# Designing a minibinder for thiopurine S-methyltransferase

The site on thiopurine S-methyltransferase from Armadillidium nasatum poses a mixed chemical problem. A strand offers backbone groups that need hydrogen-bond partners, while the surrounding surface places aromatic and aliphatic side chains beside charged ones. A binder has to cover the nonpolar parts without cutting unpaired polar groups off from water.

Target sequence: MSAEVYSVLDKSKDSYSLWETLWSSNTTPWHLKEVCPFLLKNSSNLNFASPKRVFIPFCGKAAELKWFYDQGFEVVGVELIPIPVENFFKEQNLTFKIRELPWAKVYESSDQRIKIYVADIFSVEPEEVGKFDVIWGRADYTTVKIAEREKYSKLMKQLCKEKFLYFLCTLQFEVPVGRL

Starting minibinder, 71 residues: SLKMVEIEAILRAEDGYISIEAIDSNGKKYKFPSIKQKDIKDNDFEIEYDEDGDLIITIDGKEYSYIEVEE

Predicted complex (target, then binder):
């Protein structure tokens, strides 16, 4: 990874413009083009009665959005940057409508089973999004600033039903210090 | 070069308890003690390697060691 990309990643926890730059330049090392194997290997755990609901924080254009939809889930995602959300619907050949809220622009599939809130995760109103059987939290705690993790955990608890599964993936980078 | 190291976990809430299973970056599988949901106060959840290279979980400043591990 070049020194310029490296400097951008080192500062990634701070700003809208940083995340917008990473998505617009297709500099997205966390993004998997395929459904994460961790989900596939554990999919037998997903035997919830309908209606069944999944929340995907920091969702970008994750392949898991469509995967859960294909499994019969109502899918709710939250993403700060609109670029990957628009690309998700385009790349998946899904038509959508946009609903405006004071705190979000909501991209909704025509059948209403995928809703992606373009918003800051901390602007999410639990009454609007409801509660979920499943959280797909790939790199969610990695993305949240350390000082805000307690606040994030409280929000996530509000979004979980009494019976839930929380899939969590952490990403850690080991950086060769001697090159800096 | 940069290395991306992933730790994967499933937290299952059922019957007032949370059970946690995890897989480290080498594919080693861990099971942790069940925790009463009411004892979790929504503080930081962390999962990381201990000094011996095994996974340890920290919730609300309390560390939990695994009870089962599968190579």
């Amino acid at each position: 990874m070049s020194a310029e990309v490296y400097s951008v990643l080192d500062k990634s926890k701070d700003s809208y413009s940083l995340w917008e730059t990473l998505w617009s330049s297709n500099t997205t090392p966390w993004h998997l083009k395929e459904v994460c194997p961790f989900l596939l290997k554990n999919s037998s755990n997903l035997n919830f009665a309908s209606p069944k609901r999944v929340f995907i924080p920091f969702c970008g254009k994750a392949a898991e959005l469509k995967w859960f939809y294909d499994q019969g889930f109502e899918v709710v995602g939250v993403e700060l940057i609109p670029i990957p959300v628009e690309n998700f619907f385009k790349e998946q050949n899904l038509t959508f409508k946009i609903r405006e809220l004071p705190w979000a622009k909501v991209y909704e599939s025509s059948d209403q089973r995928i809703k992606i809130y373009v918003a800051d995760i901390f602007s999410v109103e639990p009454e609007e999004v409801g509660k979920f059987d499943v959280i797909w939290g790939r790199a969610d705690y990695t993305t949240v600033k350390i000082a805000e993790r307690e606040k994030y955990s409280k929000l996530m608890k509000q979004l979980c039903k009494e019976k839930f599964l929380y899939f969590l993936c952490t990403l850690q980078f080991e950086v060769p210090v001697g090159r800096l | 070069s940069l290395k991306m190291v992933e730790i994967e976990a499933i937290l299952r809430a059922e019957d007032g308890y949370i059970s946690i299973e995890a897989i480290d970056s080498n594919g080693k599988k861990y099971k942790f003690p069940s925790i009463k949901q009411k004892d979790i106060k929504d503080n930081d959840f962390e999962i990381e390697y201990d000094e011996d290279g095994d996974l340890i979980i920290t919730i609300d400043g309390k560390e939990y060691s695994y009870i089962e591990v599968e190579e």

Structures and outcomes here are computed, not measured, with each candidate judged by a prediction model's score for its interface.

At the start, the binder's first strand pairs with target residues F164 to E174, and a binder loop reaches the helix carrying target S153 and K157. Each candidate is compared with the parent sequence, the best design so far. Residues belong to the binder unless marked as the target's.

## 1. E8Q and D42R

With E8Q and D42R, the candidate is level with the parent sequence by the score. Q8 rests against target F38 as the glutamate does, and R42 forms a salt bridge with target E150. However, D44 also comes close to that acidic side chain, and the repulsion may offset the gain. Neither mutation is kept.

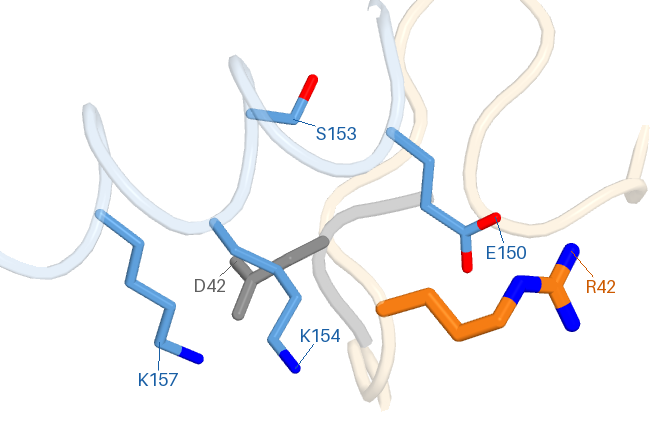
D42R beside target E150, S153, K154 and K157, with the old side chain gray, the new one orange and target residues blue. Here and below, any dashes link polar atoms that lie close in one sampled model; only those that persist from model to model count as bonds in the text.

## 2. A13E and D44A

The A13E and D44A candidate is expected to be a much weaker binder and is dropped. E13 retains alanine's backbone hydrogen bonding and packing with target F164, while loop position 44 goes from no lasting contact to grazing target S153. The contacts do not explain the loss, though a charge beside the phenyl ring may be costly.

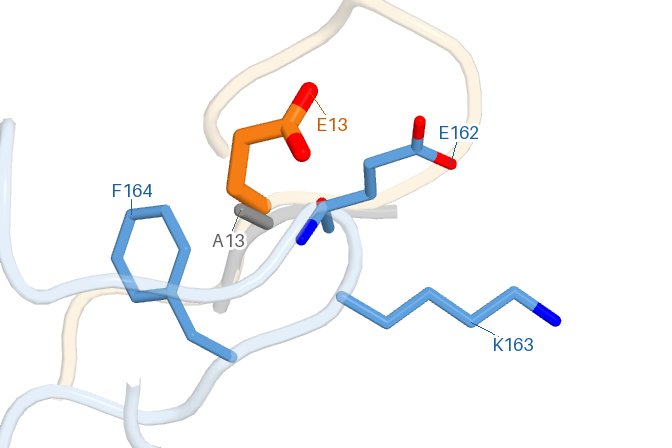
A13E with target E162, K163 and F164.

## 3. E46N and I47K

E46N and I47K, in the fourth strand, leave predicted binding about the same and are not adopted. N46 brushes target R149, and K47, like the isoleucine, only grazes target T170. The first strand's pairing rearranges, with M4 replacing V5 opposite target Q172, so new hydrogen bonds may compensate for lost ones.

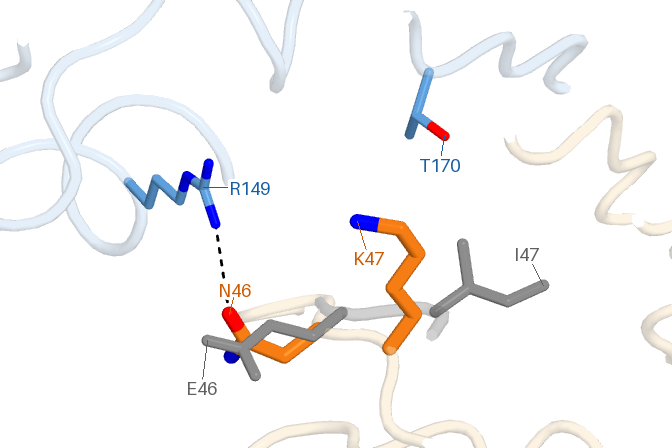
E46N and I47K with target R149 and T170.

## 4. I7T and A9G

Combining I7T and A9G gives a candidate far inferior by the score, so the parent sequence stands. Both first-strand positions keep their backbone pairing, and T7 adds a hydrogen bond to target T170. Yet the binder shifts, and F45 leaves target L168. Glycine's flexibility could loosen the strand, or isoleucine's nonpolar bulk could be missed.

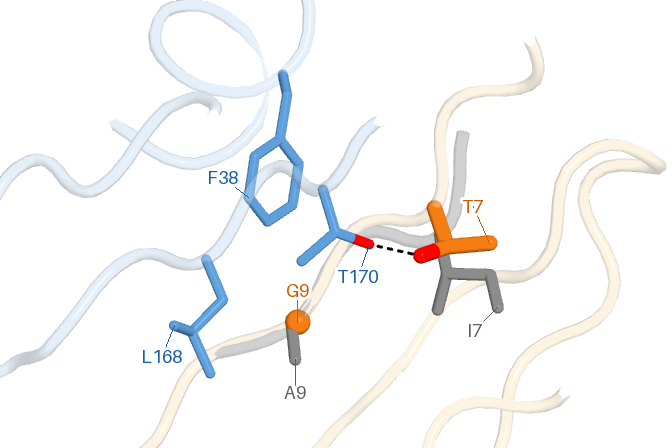
I7T and A9G with target F38, L168 and T170.

## 5. K3P and I7D

K3P with I7D is expected to make a much weaker binder and is discarded. Proline has no amide hydrogen, and position 3 loses its backbone pairing with target E174. D7 still pairs with target T170, but aspartate generally suits strands poorly. Either mutation could underlie the accompanying shift in the binder's placement.

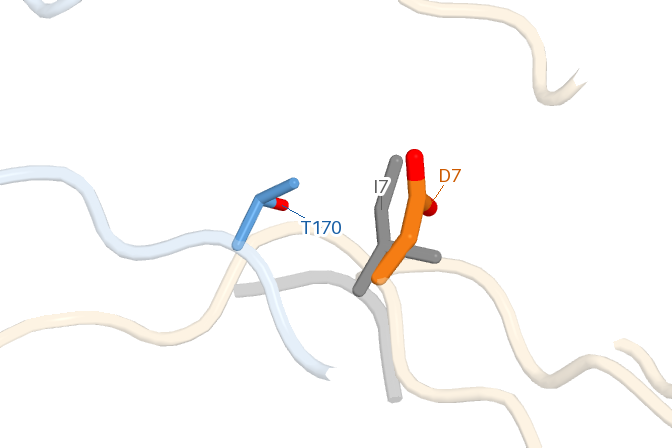
I7D with target T170.

## 6. V5I and E8M

The candidate carrying V5I and E8M is inferior by the score and is set aside. Both first-strand residues keep their old contacts, with I5 also reaching target E174 and M8 target C169. The added packing offers no clear reason for the decline.

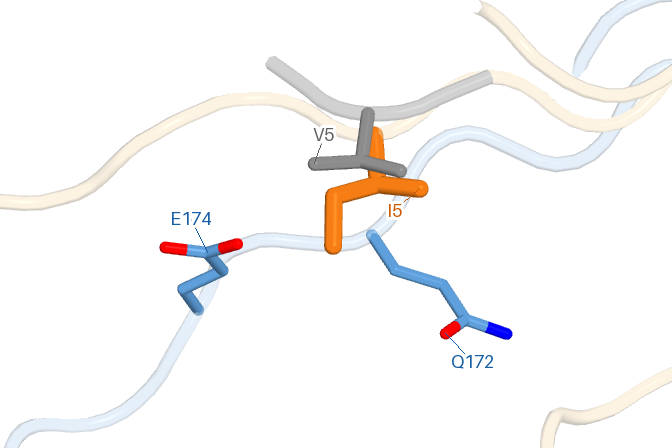
V5I with target Q172 and E174.

## 7. A9S and R12H

A9S and R12H make no appreciable difference to the score, and neither is retained. S9 keeps the backbone pairing with target L168 and now packs against it, suggesting room for a small side chain. H12 stays against target L165 but lacks arginine's hydrogen bond to target N45, which appears dispensable.

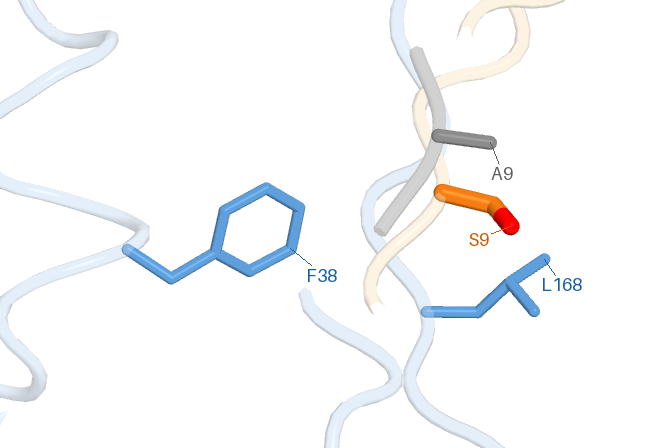
A9S with target F38 and L168.

## 8. I10W and L11Y

With I10W and L11Y, a much weaker binder is expected, and the pair is rejected. W10 extends isoleucine's contacts with target F38, N42 and F167 to target N45 and L165, while Y11 adds packing with target F164. The binder moves, breaking the salt bridge from E6 to target R138 and separating F45 from target L168. The rings may be too bulky for the original fit.

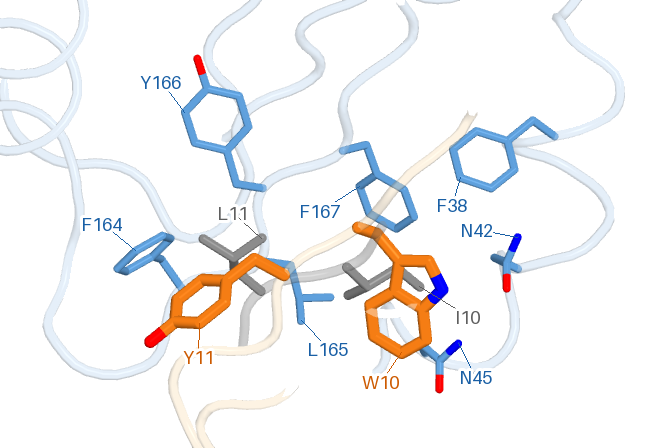
I10W and L11Y with target F38, N42, N45, F164, L165, Y166 and F167.

## 9. I7W and L11V

I7W plus L11V is inferior by the score and goes no further. Backbone pairing with target T170 and Y166 survives, and V11 gains contact with target F164. The binder shifts, however, and K3 and V5 lose their pairing with the target strand, a plausible source of the decline.

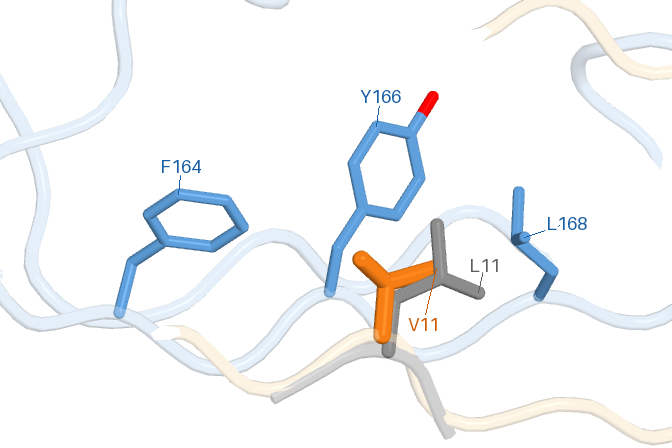
L11V with target F164, Y166 and L168.

## 10. D42A and N43L

The loop mutations D42A and N43L are expected to give a stronger binder, which becomes the parent sequence. Whereas D42 only skims the target helix, A42 hydrogen-bonds through its backbone to target S153 and K154. Position 43 trades its backbone bond to target S153 for packing against target K157 and Y166. Nonpolar side chains probably let the loop settle against the lysine's carbon chain and the tyrosine ring, though the two contributions cannot be separated.

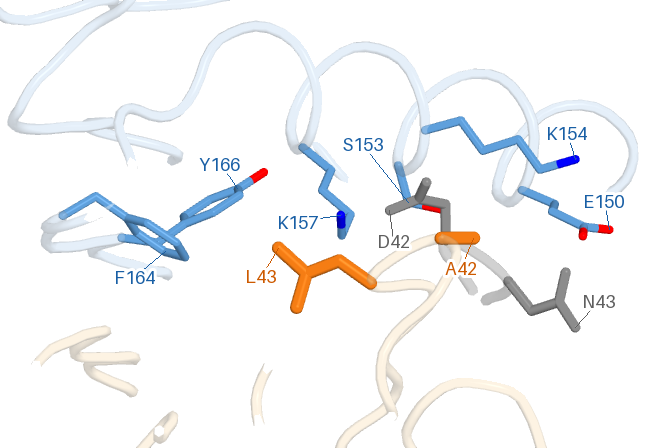
D42A and N43L with target E150, S153, K154, K157, F164 and Y166.

## 11. I40V and F45M

I40V and F45M score on a par with the new parent sequence and are left out. Loop position 40 remains marginal to target K157. In the fourth strand, M45 preserves phenylalanine's contacts with target Y141 and L168 and adds target Y166, suggesting that a flexible hydrophobic residue can serve here.

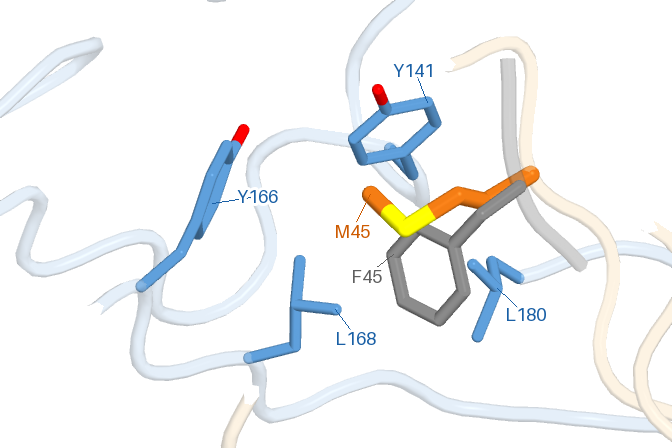
F45M with target Y141, Y166, L168 and L180.

## 12. L11H and E14H

The L11H and E14H candidate is far inferior by the score and is dropped. H11 keeps its backbone pairing with target Y166 but loses leucine's packing against target L168. H14 gives up glutamate's salt bridge to target K163, and A42 loses its hydrogen bonds to the helix. Both nonpolar and electrostatic losses could contribute.

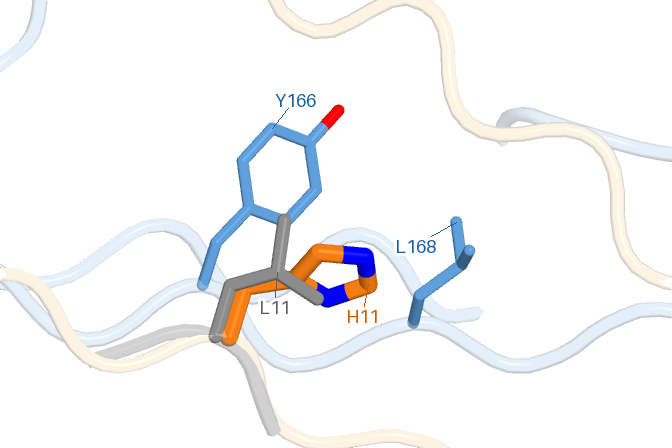
L11H with target Y166 and L168.

## 13. I10Y and A13V

I10Y and A13V are expected to produce a much weaker binder, so neither is kept. Y10 adds target L165 to its contacts and V13 stays paired with target F164, but L11 separates from target L168 and K3 loses a salt bridge to target E174. As in candidates 2 and 8, enlarging position 10 or 13 may disturb the strand's fit.

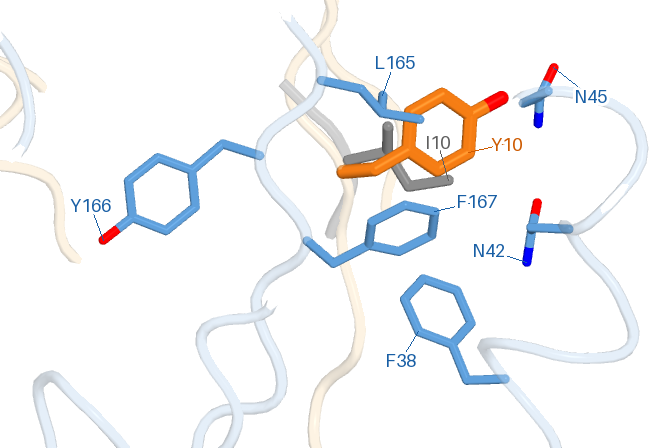
I10Y with target F38, N42, N45, L165, Y166 and F167.

## 14. L11N and E48M

By the score, L11N with E48M is inferior, and the parent sequence stays. N11 gains a hydrogen bond to the backbone of target Y166 but no longer covers target L168. M48 packs against target Q172, which the glutamate hardly reaches. These gains may not repay the loss of leucine's packing and of A42's hydrogen bonds.

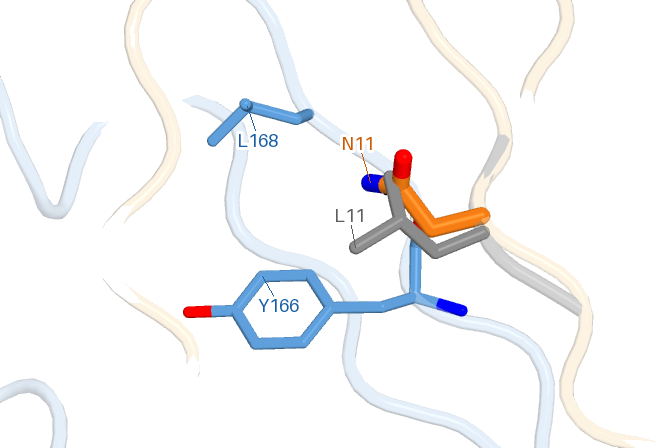
L11N with target Y166 and L168.

## 15. E8K and R12Q

Predicted binding is essentially unchanged by E8K and R12Q, which are not carried forward. K8 still lies against target F38, so the sign of the charge seems unimportant there. Q12 keeps contact with target L165 while losing the bond to target N45, echoing candidate 7.

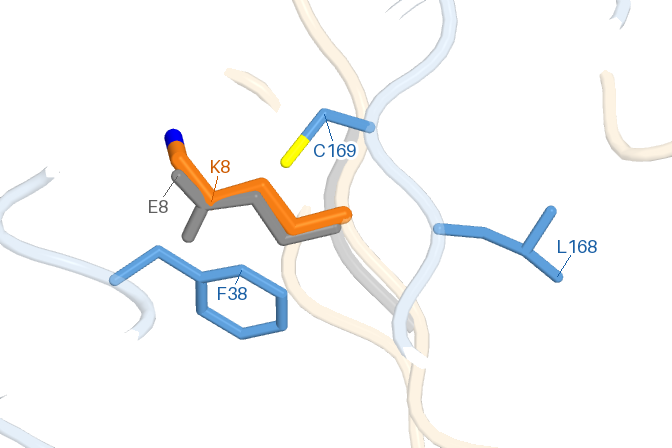
E8K with target F38, L168 and C169.

## 16. E6F and E48D

The E6F and E48D candidate roughly ties with the parent sequence and does not replace it. F6 remains against target L171 and exchanges the salt bridge to target R138 for packing with target C169, perhaps an even trade. Position 48 stays at the fringe of target Q172.

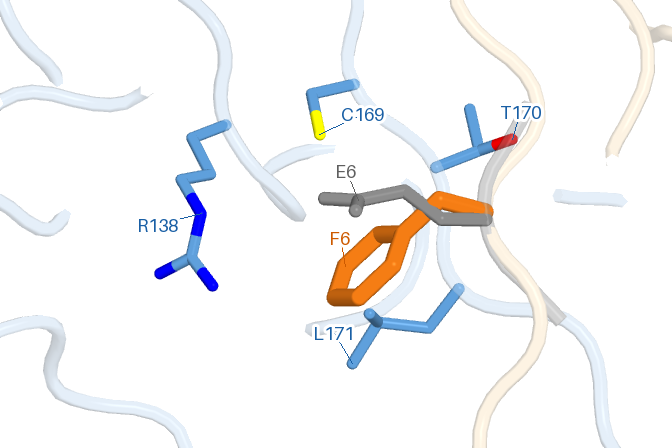
E6F with target R138, C169, T170 and L171.

## 17. D44Y and F45W

D44Y with F45W is superior by the score, and both are kept. Y44 removes a negative charge from beside target E150 and lies against target Y141, R149 and E150. W45 holds phenylalanine's contacts with target Y141 and L168 and adds target Y166. Relief of repulsion and broader aromatic packing probably help. Reaching target Y166 may not suffice alone, since M45 does so in candidate 11 without a gain.

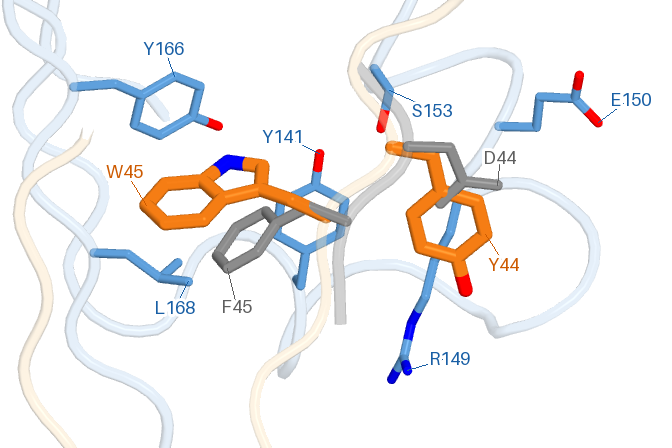
D44Y and F45W with target Y141, R149, E150, S153, Y166 and L168.

## The resulting design

Candidate 17 is the best overall. It carries D42A, N43L, D44Y and F45W and is expected to be a much stronger binder than the starting design, with a confidently predicted interface.

Final sequence: SLKMVEIEAILRAEDGYISIEAIDSNGKKYKFPSIKQKDIKALYWEIEYDEDGDLIITIDGKEYSYIEVEE

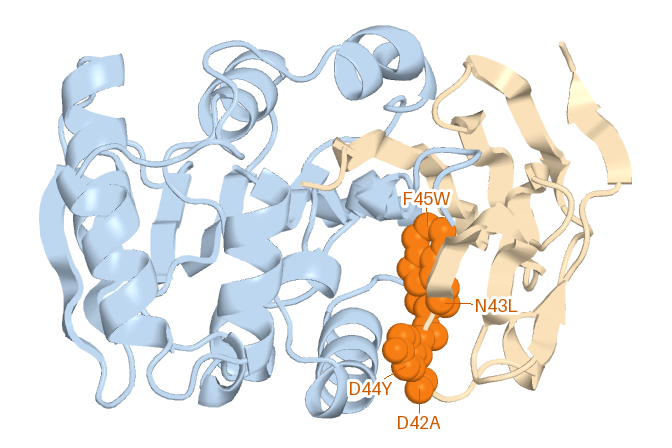
The final complex, with the target pale blue, the binder pale orange and side chains that differ from the start as orange spheres.

## What this target wants from a binder

The predictions favor a regular first strand whose positions 3, 5, 7, 9, 11 and 13 pair with the target backbone from E174 to F164. Because every mutation comes with a partner, side-chain preferences are inferences. They point to isoleucine at 7 and 10, leucine at 11, alanine or serine at 9 and alanine at 13, with E14 available to meet target K163. Positions 6, 8 and 12 appear more tolerant.

The predicted gains come from positions 42 to 45. The favored arrangement has a small residue at 42 against target K154, an aliphatic one at 43 against target K157 and F164, and aromatics at 44 and 45 around target Y141, with the latter covering target Y166 and L168.

The predictions argue against proline or glycine in the paired strand, aromatics at 10, larger residues at 13, polar replacements at 7 or 11, and an acidic residue beside target E150. They also caution against buying extra contacts by displacing the binder, since every candidate that shifts its placement is expected to bind more weakly.